# Mutating a nanobody against an octopus F5/8 type C domain-containing protein

The target is an F5/8 type C domain-containing protein from octopus.

Target sequence: MCSLIQDKTRVRVSSVLNRDVKQFGKSGLFDCRDDTCWNSSEGTPQWILVDLGIQAEIKEIAISFQGGFAGKDCWIETSSSVNSNELKYLCKFYPEDNSTLQIFPLKESPTAQLIKIVFHTSTDFYGRIIVYKLDIIGVDLTEK

Starting nanobody, numbered sequentially: EVQLVESGGGLVQAGGSLRLSCVASGILSSDFYMAWYRQPPGNERDWVATIAEDKPRYADSVKGRFTVSRDNAKNTLYLQMNSLEPEDTATYYCWDVRRNIWGQGTLVTVSS

Folding the sequences together gives this model.
Amino acid sequence: MCSLIQDKTRVRVSSVLNRDVKQFGKSGLFDCRDDTCWNSSEGTPQWILVDLGIQAEIKEIAISFQGGFAGKDCWIETSSSVNSNELKYLCKFYPEDNSTLQIFPLKESPTAQLIKIVFHTSTDFYGRIIVYKLDIIGVDLTEK
Amino acid sequence: EVQLVESGGGLVQAGGSLRLSCVASGILSSDFYMAWYRQPPGNERDWVATIAEDKPRYADSVKGRFTVSRDNAKNTLYLQMNSLEPEDTATYYCWDVRRNIWGQGTLVTVSS
């Protein structure tokens, strides 16, 4: 079981604060730096869409927020297809509103290439989400 | 340009109280969207409380012990801290969320 985030992984996000992709964009999710983050615009829902570039068995999601800007009512959608129109609901999760790295095991361990993390509501008054780290842990099914 | 100055920090015994003030030197947003964060020694900055449109929200670790409030006439944000614990020891910062402006911080030390 290992991180499924690789050089081929591609990410899209719902929005970026002030459209400042350099300072607040998706690259801050995976760059192994504690001082970089994805920072969304106002409004709900917000989301992160991850294309692993591989087929994998998804075991857990690891995520850290900025306290005060955490997801509240959240869920995960997955697809084994690269077509985001084929995403299917998987499960809900409810983060704590703090800055710790939080681990959310996925009991069903779905096979997927696409994972969408949906922050339906936020602990922020105006719906903003701030994520410092995101990791997706599982088993790569394409390299045996 | 808005500047924020925190005051009211100091040394206090566990179980005690402190009131922090954050005075703004400029025009604040109409929703008064402001927050308190704290940075414990050697750790990351943690969220404490936020207020917008007179609606406060609190981190679970301080709920029921801390109260955020504002005085529009004095351009001041307050943090009333009661039942202080050694774990509350930190530098406390106020933040103008919309302008992304931080104060310089005020140190609170809670002794056992």
């Amino acid at each position: 079981m290992c991180s499924l985030i690789q050089d081929k992984t591609r990410v899209r996000v719902s929005s970026v604060l002030n459209r400042d992709v350099k300072q607040f964009g998706k690259s801050g999710l995976f760059d192994c730096r504690d001082d970089t983050c994805w920072n969304s615009s106002e409004g709900t829902p917000q989301w992160i869409l991850v294309d692993l570039g591989i087929q994998a068995e998804i075991k857990e999601i690891a995520i850290s927020f900025q306290g005060g800007f955490a997801g509240k009512d959240c869920w995960i959608e997955t697809s084994s297809s690269v077509n985001s129109n084929e995403l299917k609901y998987l499960c809900k999760f409810y983060p704590e509103d703090n800055s710790t790295l939080q681990i959310f095991p996925l009991k069903e361990s779905p096979t997927a290439q696409l994972i969408k993390i949906v922050f339906h509501t936020s602990t922020d008054f105006y719906g903003r989400i701030i994520v410092y780290k995101l990791d997706i842990i599982g088993v790569d099914l394409t390299e045996k | 340009e808005v500047q924020l100055v925190e005051s009211g920090g100091g040394l206090v015994q566990a179980g005690g109280s402190l009131r922090l003030s954050c005075v703004a030197s400029g025009i604040l947003s109409s929703d008064f969207y402001m927050a308190w964060y704290r940075q414990p020694p050697g750790n990351e900055r943690d969220w404490v409380a936020t207020i917008a449109e007179d609606k406060p929200r609190y981190a679970d670790s301080v709920k029921g012990r801390f109260t955020v409030s504002r005085d529009n006439a004095k351009n001041t944000l307050y943090l009333q801290m009661n039942s202080l614990e050694p774990e509350d020891t930190a530098t406390y910062y106020c933040w103008d969320v919309r302008r992304n402006i931080w104060g310089q911080g005020t140190l609170v030390t809670v002794s056992s």

All structures and effects described here are computed predictions, plausible but untested by experiment.

## Round 1: A52F

The binder's Ala52, in CDR2, lay against target Phe125. The predicted effect of A52F was weaker engagement. The complex could no longer be placed reliably, perhaps because a phenyl ring needed more room than this spot offered.

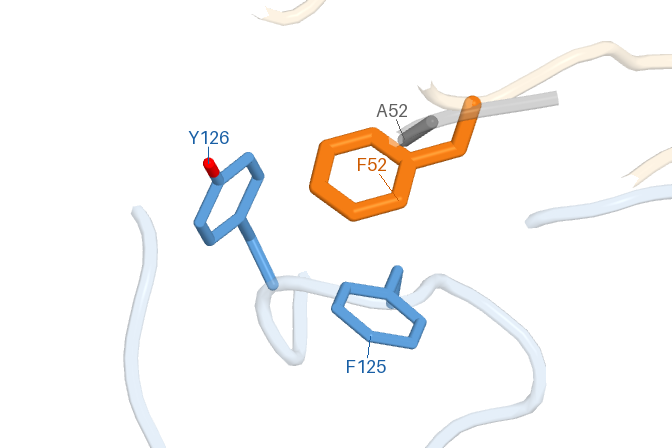
A52F beside target Phe125 and Tyr126, with the old side chain gray, the new one orange and target residues blue. In every panel, a dashed line is a polar contact in that particular model; some don't hold up in repeat predictions, and the text doesn't count them.

## Round 2: D31I, K55Y, W95Q

Binder Asp31 hydrogen-bonded to target Tyr126, while Lys55 and Trp95 rested on the target's Phe125 and Phe69, respectively. With D31I, K55Y and W95Q, the modelled complex weakened greatly. No dependable pose emerged. Losing the hydrogen bond or the aromatic packing could have mattered, but neither was isolated.

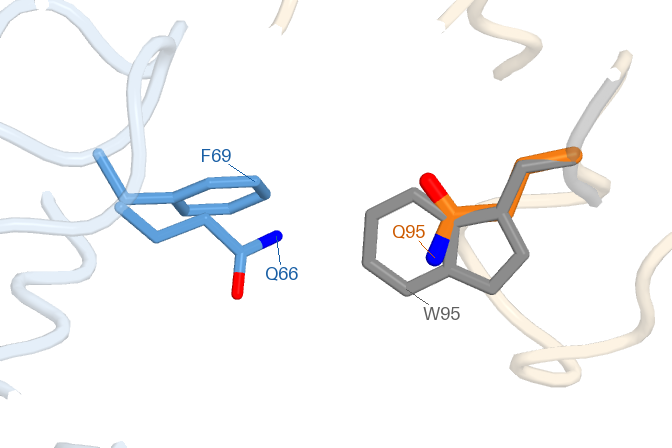
W95Q near target Gln66 and Phe69, overlaid on the baseline pose.

## Round 3: I51V, R57N, R98H

Binder Ile51 grazed target Phe125. Arg57 packed against that ring and hydrogen-bonded to the target's Thr123 backbone, and Arg98 formed a salt bridge with target Glu42. Once I51V, R57N and R98H were in, predicted affinity was far lower. The placement became uncertain, possibly because the shorter replacements could not reach the arginines' partners.

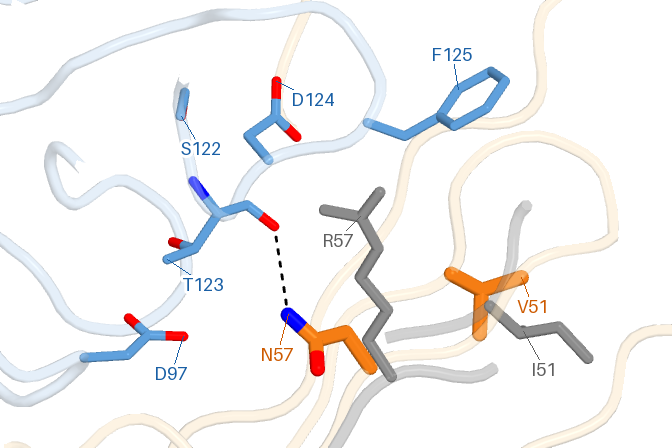
R57N and I51V near target Asp97, Thr123 and Phe125.

## Round 4: Y33G

The binder's Tyr33, in CDR1, hydrogen-bonded to target Asp124 and leaned on target Tyr126. Introducing Y33G loosened predicted binding severely. No convincing complex remained, probably because glycine offered neither ring nor hydroxyl.

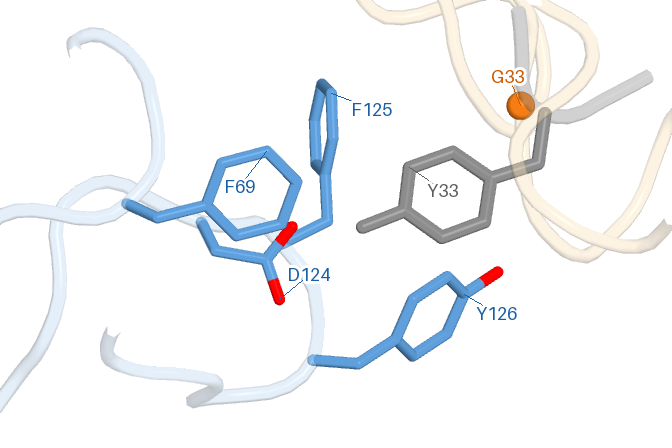
Y33G near target Phe69, Asp124 and Tyr126, overlaid on the baseline pose.

## Round 5: K55V

Binder Lys55, in CDR2, lay across target Phe125. The model indicated that K55V strengthened the interface, and it joined the baseline. Valine kept the contact, and a compact, uncharged side chain presumably suited the ring better than a flexible lysine.

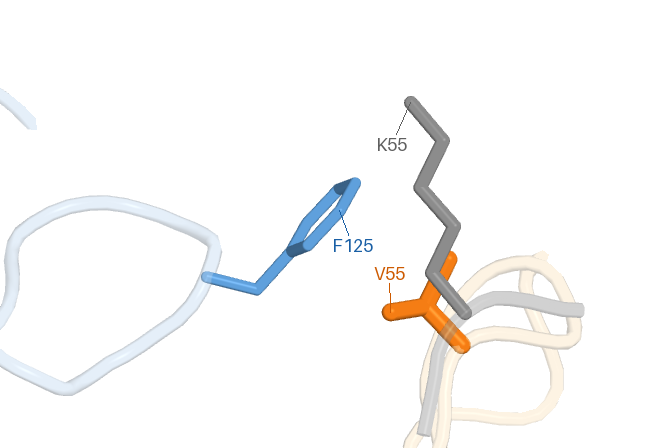
K55V beside target Phe125.

## Round 6: S30D

The binder's Ser30, in CDR1, had no consistent partner on the target. With S30D, computed engagement fell far below the baseline. The pose became unreliable, which the contacts did not explain.

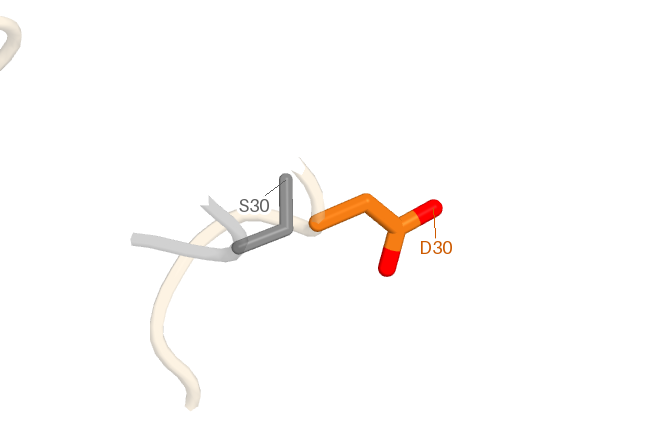
S30D, with no target residue close enough to draw.

## Round 7: N100I

Binder Asn100, in CDR3, only brushed target Gln23 and Phe24. Owing to N100I, the predicted complex weakened, so the baseline stood. Isoleucine did settle against the target's Leu17 and Phe24, a reasonable hydrophobic match that left the decline unexplained.

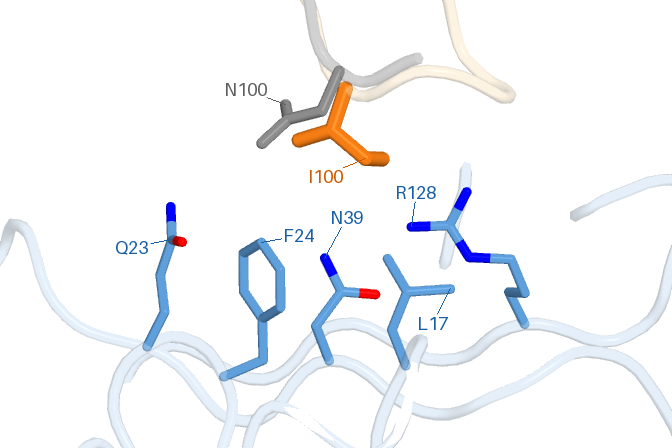
N100I near target Leu17, Gln23 and Phe24.

## Round 8: E53D, V97A, N100I

Binder Glu53 rested on target Phe125 and Val97 on target Phe69, while Asn100 skimmed target Gln23 and Phe24. With E53D, V97A and N100I in place, expected affinity was much higher, and all three entered the baseline.

Asp53 stayed on target Phe125, Ile100 met target Leu17 and Phe24, and the Ala97 backbone hydrogen-bonded to target Arg128. Binder Tyr33 gained packing against the target's Phe69 and Asp124 and a hydrogen bond to its Arg128. A close approach between like charges, binder Glu44 and target Asp34, also disappeared. The smaller alanine may have allowed closer seating, but the gain belonged to the combination, since N100I alone had been unfavorable.

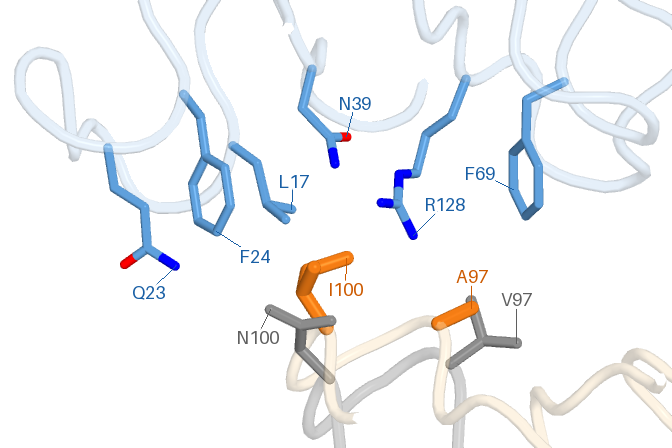
N100I and V97A near target Leu17, Phe24, Phe69 and Arg128.

## Round 9: D31E, Y33W, V55G

Binder Asp31 hydrogen-bonded to target Tyr126, and Val55 touched target Phe125. Tyr33 sat among the target's Phe69, Asp124, Tyr126 and Arg128. Together, D31E, Y33W and V55G sharply loosened modelled binding. The nanobody found no settled position. Tryptophan may have crowded the tyrosine's site, though the other mutations could also have contributed.

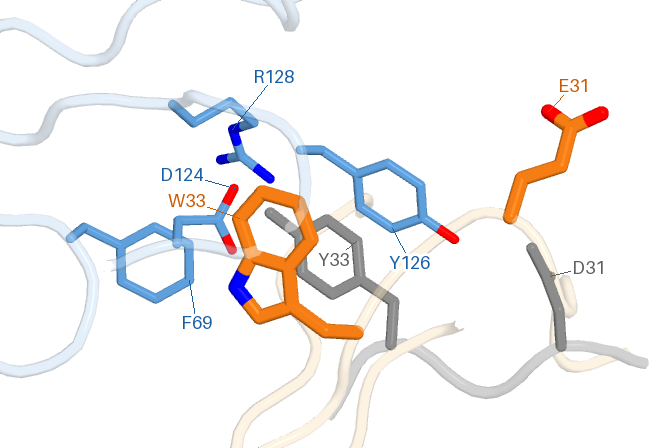
Y33W and D31E near target Asp124, Tyr126 and Arg128, overlaid on the baseline pose.

## Round 10: Y33F

The hydroxyl of binder Tyr33 was within a site where the residue hydrogen-bonded to target Asp124 and Arg128. The model had Y33F weakening the interface drastically. No trustworthy pose survived. Phenylalanine lacks only that hydroxyl, so the ring alone was apparently insufficient.

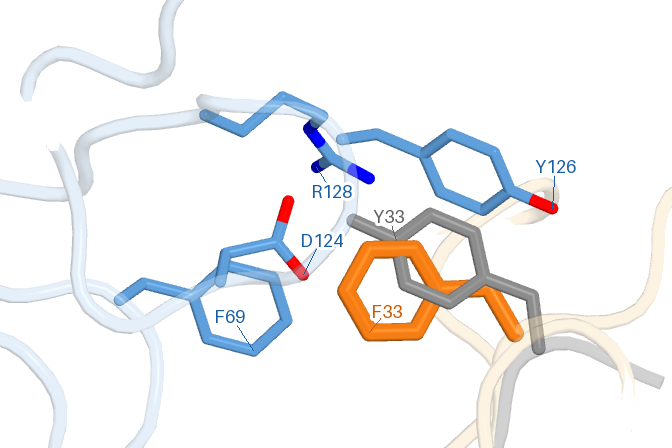
Y33F near target Phe69, Asp124 and Arg128, overlaid on the baseline pose.

## Round 11: R57E

Binder Arg57 now formed a salt bridge with target Asp97 and hydrogen-bonded to the backbone of target Gly68 and Thr123. R57E greatly reduced predicted engagement. The docking became doubtful, plausibly because glutamate would repel the aspartate and could not donate hydrogen bonds to backbone carbonyls.

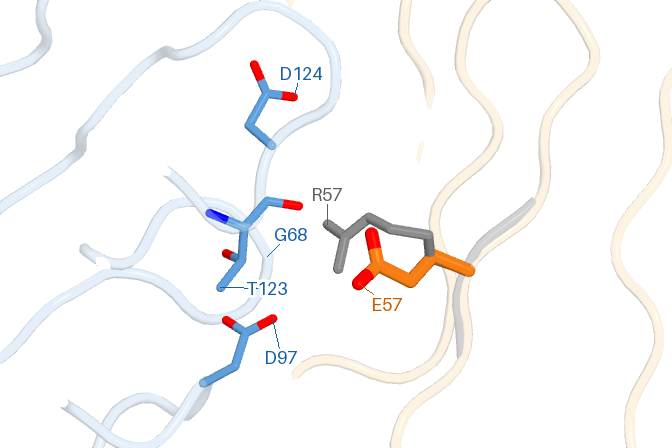
R57E near target Gly68, Asp97 and Thr123, overlaid on the baseline pose.

## Round 12: V55R, A97V, I100N

Binder Val55 contacted target Phe125, the Ala97 backbone bonded to target Arg128, and Ile100 lay on target Leu17 and Phe24. With V55R, A97V and I100N, the computed complex became much weaker.

The pose shifted. Arg55 still reached target Phe125 and Val97 returned to target Phe69, but Asn100 only grazed target Phe24. Binder Tyr33 lost its packing on target Asp124 and its contacts with target Arg128. This suggested that the CDR3 pair helped seat Tyr33, although V55R confounded the comparison.

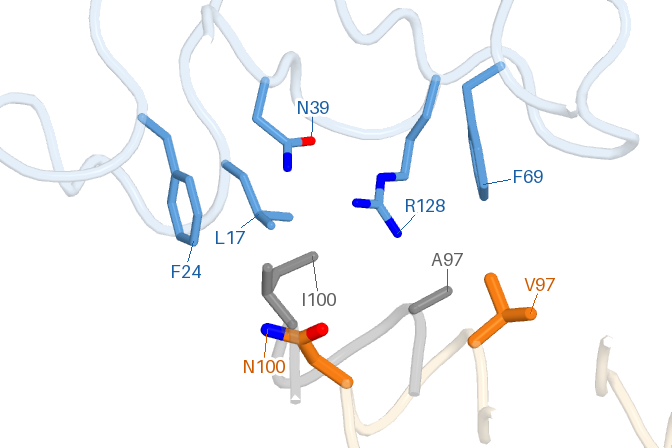
I100N and A97V near target Leu17, Phe24, Phe69 and Arg128.

## Round 13: Y33E, A97V, I100N

Binder Tyr33 bridged target Asp124 and Arg128, Ala97 also bonded to that arginine, and Ile100 covered target Leu17 and Phe24. Once Y33E, A97V and I100N were introduced, predicted affinity was far lower. No clear binding mode remained. A carboxylate beside target Asp124 was a likely liability, on top of the two reversions.

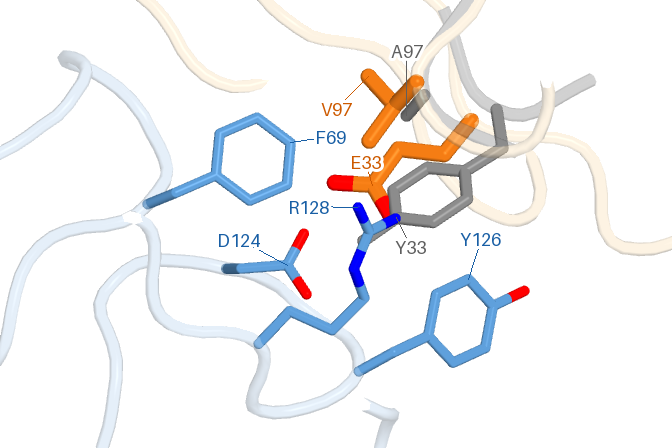
Y33E and A97V near target Phe69, Asp124 and Arg128, overlaid on the baseline pose.

## Round 14: A97W, R98Q, I100G

In CDR3, Ala97 bonded to target Arg128 and Ile100 rested on target Leu17 and Phe24. Binder Arg98 now made only glancing contacts with the target's Leu17, Asn18, Tyr126 and Arg128. Built into the baseline, A97W, R98Q and I100G loosened predicted binding severely. The model could not settle on a pose, perhaps through added bulk at 97 and lost packing at 100.

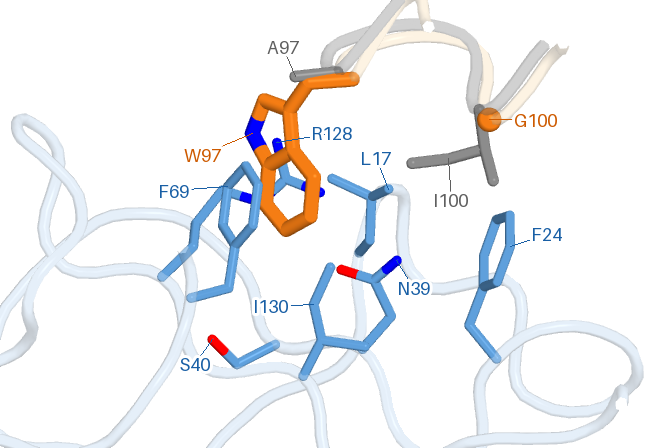
A97W and I100G near target Leu17, Phe24, Phe69 and Arg128, overlaid on the baseline pose.

## Round 15: T50V

Binder Thr50, in CDR2, had initially touched target Phe125 but now had no regular partner. The model indicated a stronger interface with T50V, which was carried forward. Valine packed against target Phe69, and framework Asp46 gained packing on target Asn98 and hydrogen bonds to target Ser99. Exchanging a hydroxyl for a methyl probably suited the aromatic neighbor without adding much bulk.

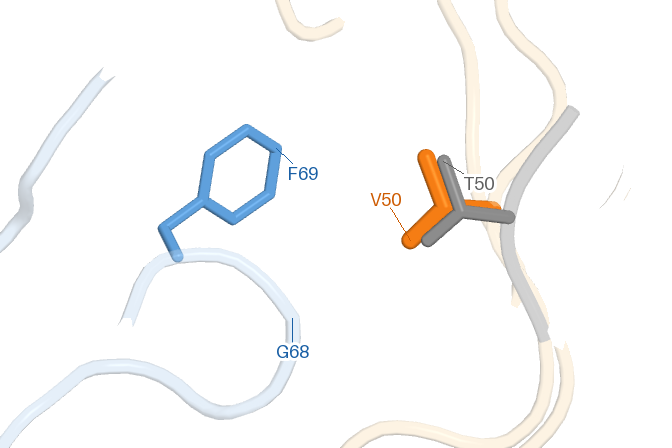
T50V beside target Gly68 and Phe69.

## Round 16: V50L

Binder Val50 sat against target Phe69. V50L reduced predicted engagement relative to the baseline. Leucine kept that contact, but binder Trp47 lost its hydrogen bond to the target's Asp97 backbone, suggesting that the longer side chain disturbed the neighboring fit.

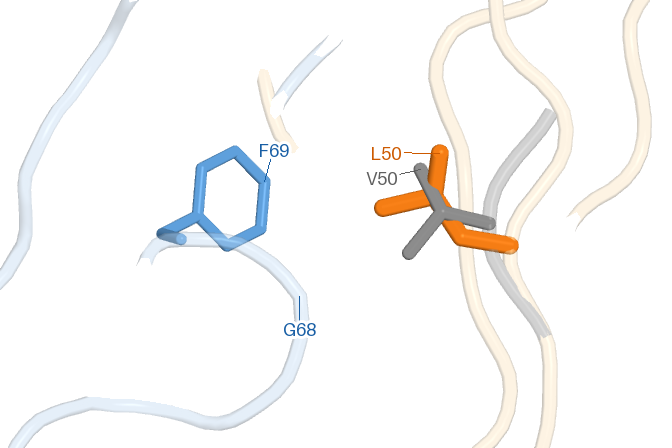
V50L beside target Gly68 and Phe69.

## Round 17: Y33K

Binder Tyr33 packed among target Phe69, Tyr126 and Arg128 and hydrogen-bonded to target Asp124. Owing to Y33K, the modelled complex weakened greatly. Its pose was unresolved. Lysine might have paired with the aspartate, but it lacked the ring and risked repelling the arginine.

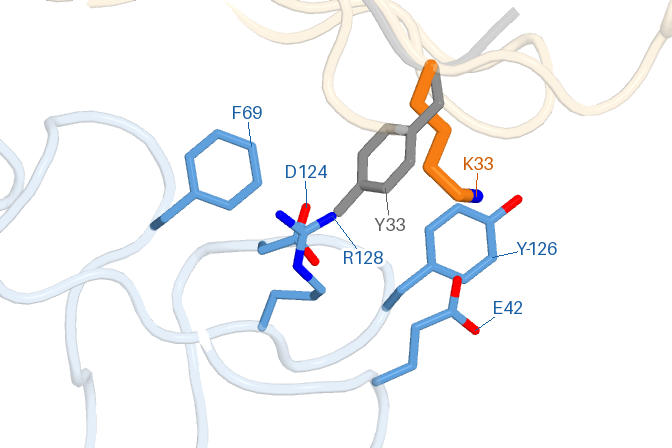
Y33K near target Phe69, Asp124 and Arg128, overlaid on the baseline pose.

## What the predictions favored

The best design came from round 15 and carried T50V, E53D, K55V, V97A and N100I. It was predicted to bind far better than the start, with a confidently modelled interface.

Final sequence: EVQLVESGGGLVQAGGSLRLSCVASGILSSDFYMAWYRQPPGNERDWVAVIADDVPRYADSVKGRFTVSRDNAKNTLYLQMNSLEPEDTATYYCWDARRIIWGQGTLVTVSS

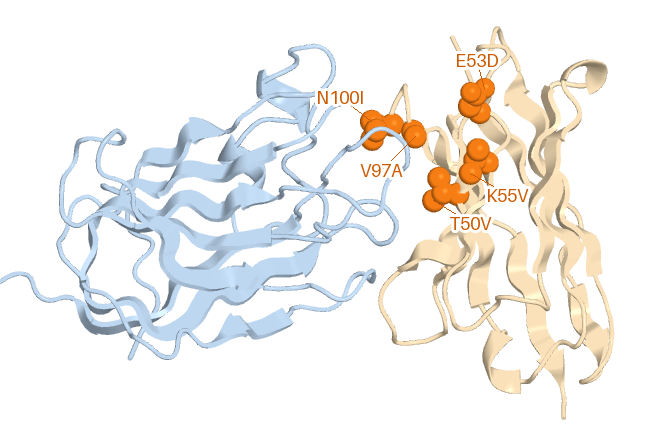
The final complex, with the target pale blue, the binder pale orange and the mutated side chains as orange spheres.

The predictions favored tyrosine at binder position 33, with its ring against target Phe69 and Tyr126 and its hydroxyl available to target Asp124. They also favored arginine at 57, facing target Asp97 and nearby backbone. Around the target's Phe69 and Phe125, compact nonpolar residues did best: valine at 50 and 55, and alanine at 52. Ala97 and Ile100, facing target Arg128 and the Leu17/Phe24 patch respectively, helped as a set with Asp53.

Other contacts were never tested singly. Binder Trp95 packed on target Gln66, Phe69 and Ile130, and Arg98 paired with target Glu42 in the final model. Framework Tyr37, Arg45, Asp46 and Trp47 engaged the target's loops at Gln66 to Gly68 and Asp97 to Ser99.

The model argued against replacing binder Tyr33, placing an acid at 30 or 57, and adding bulk at 50 or 52.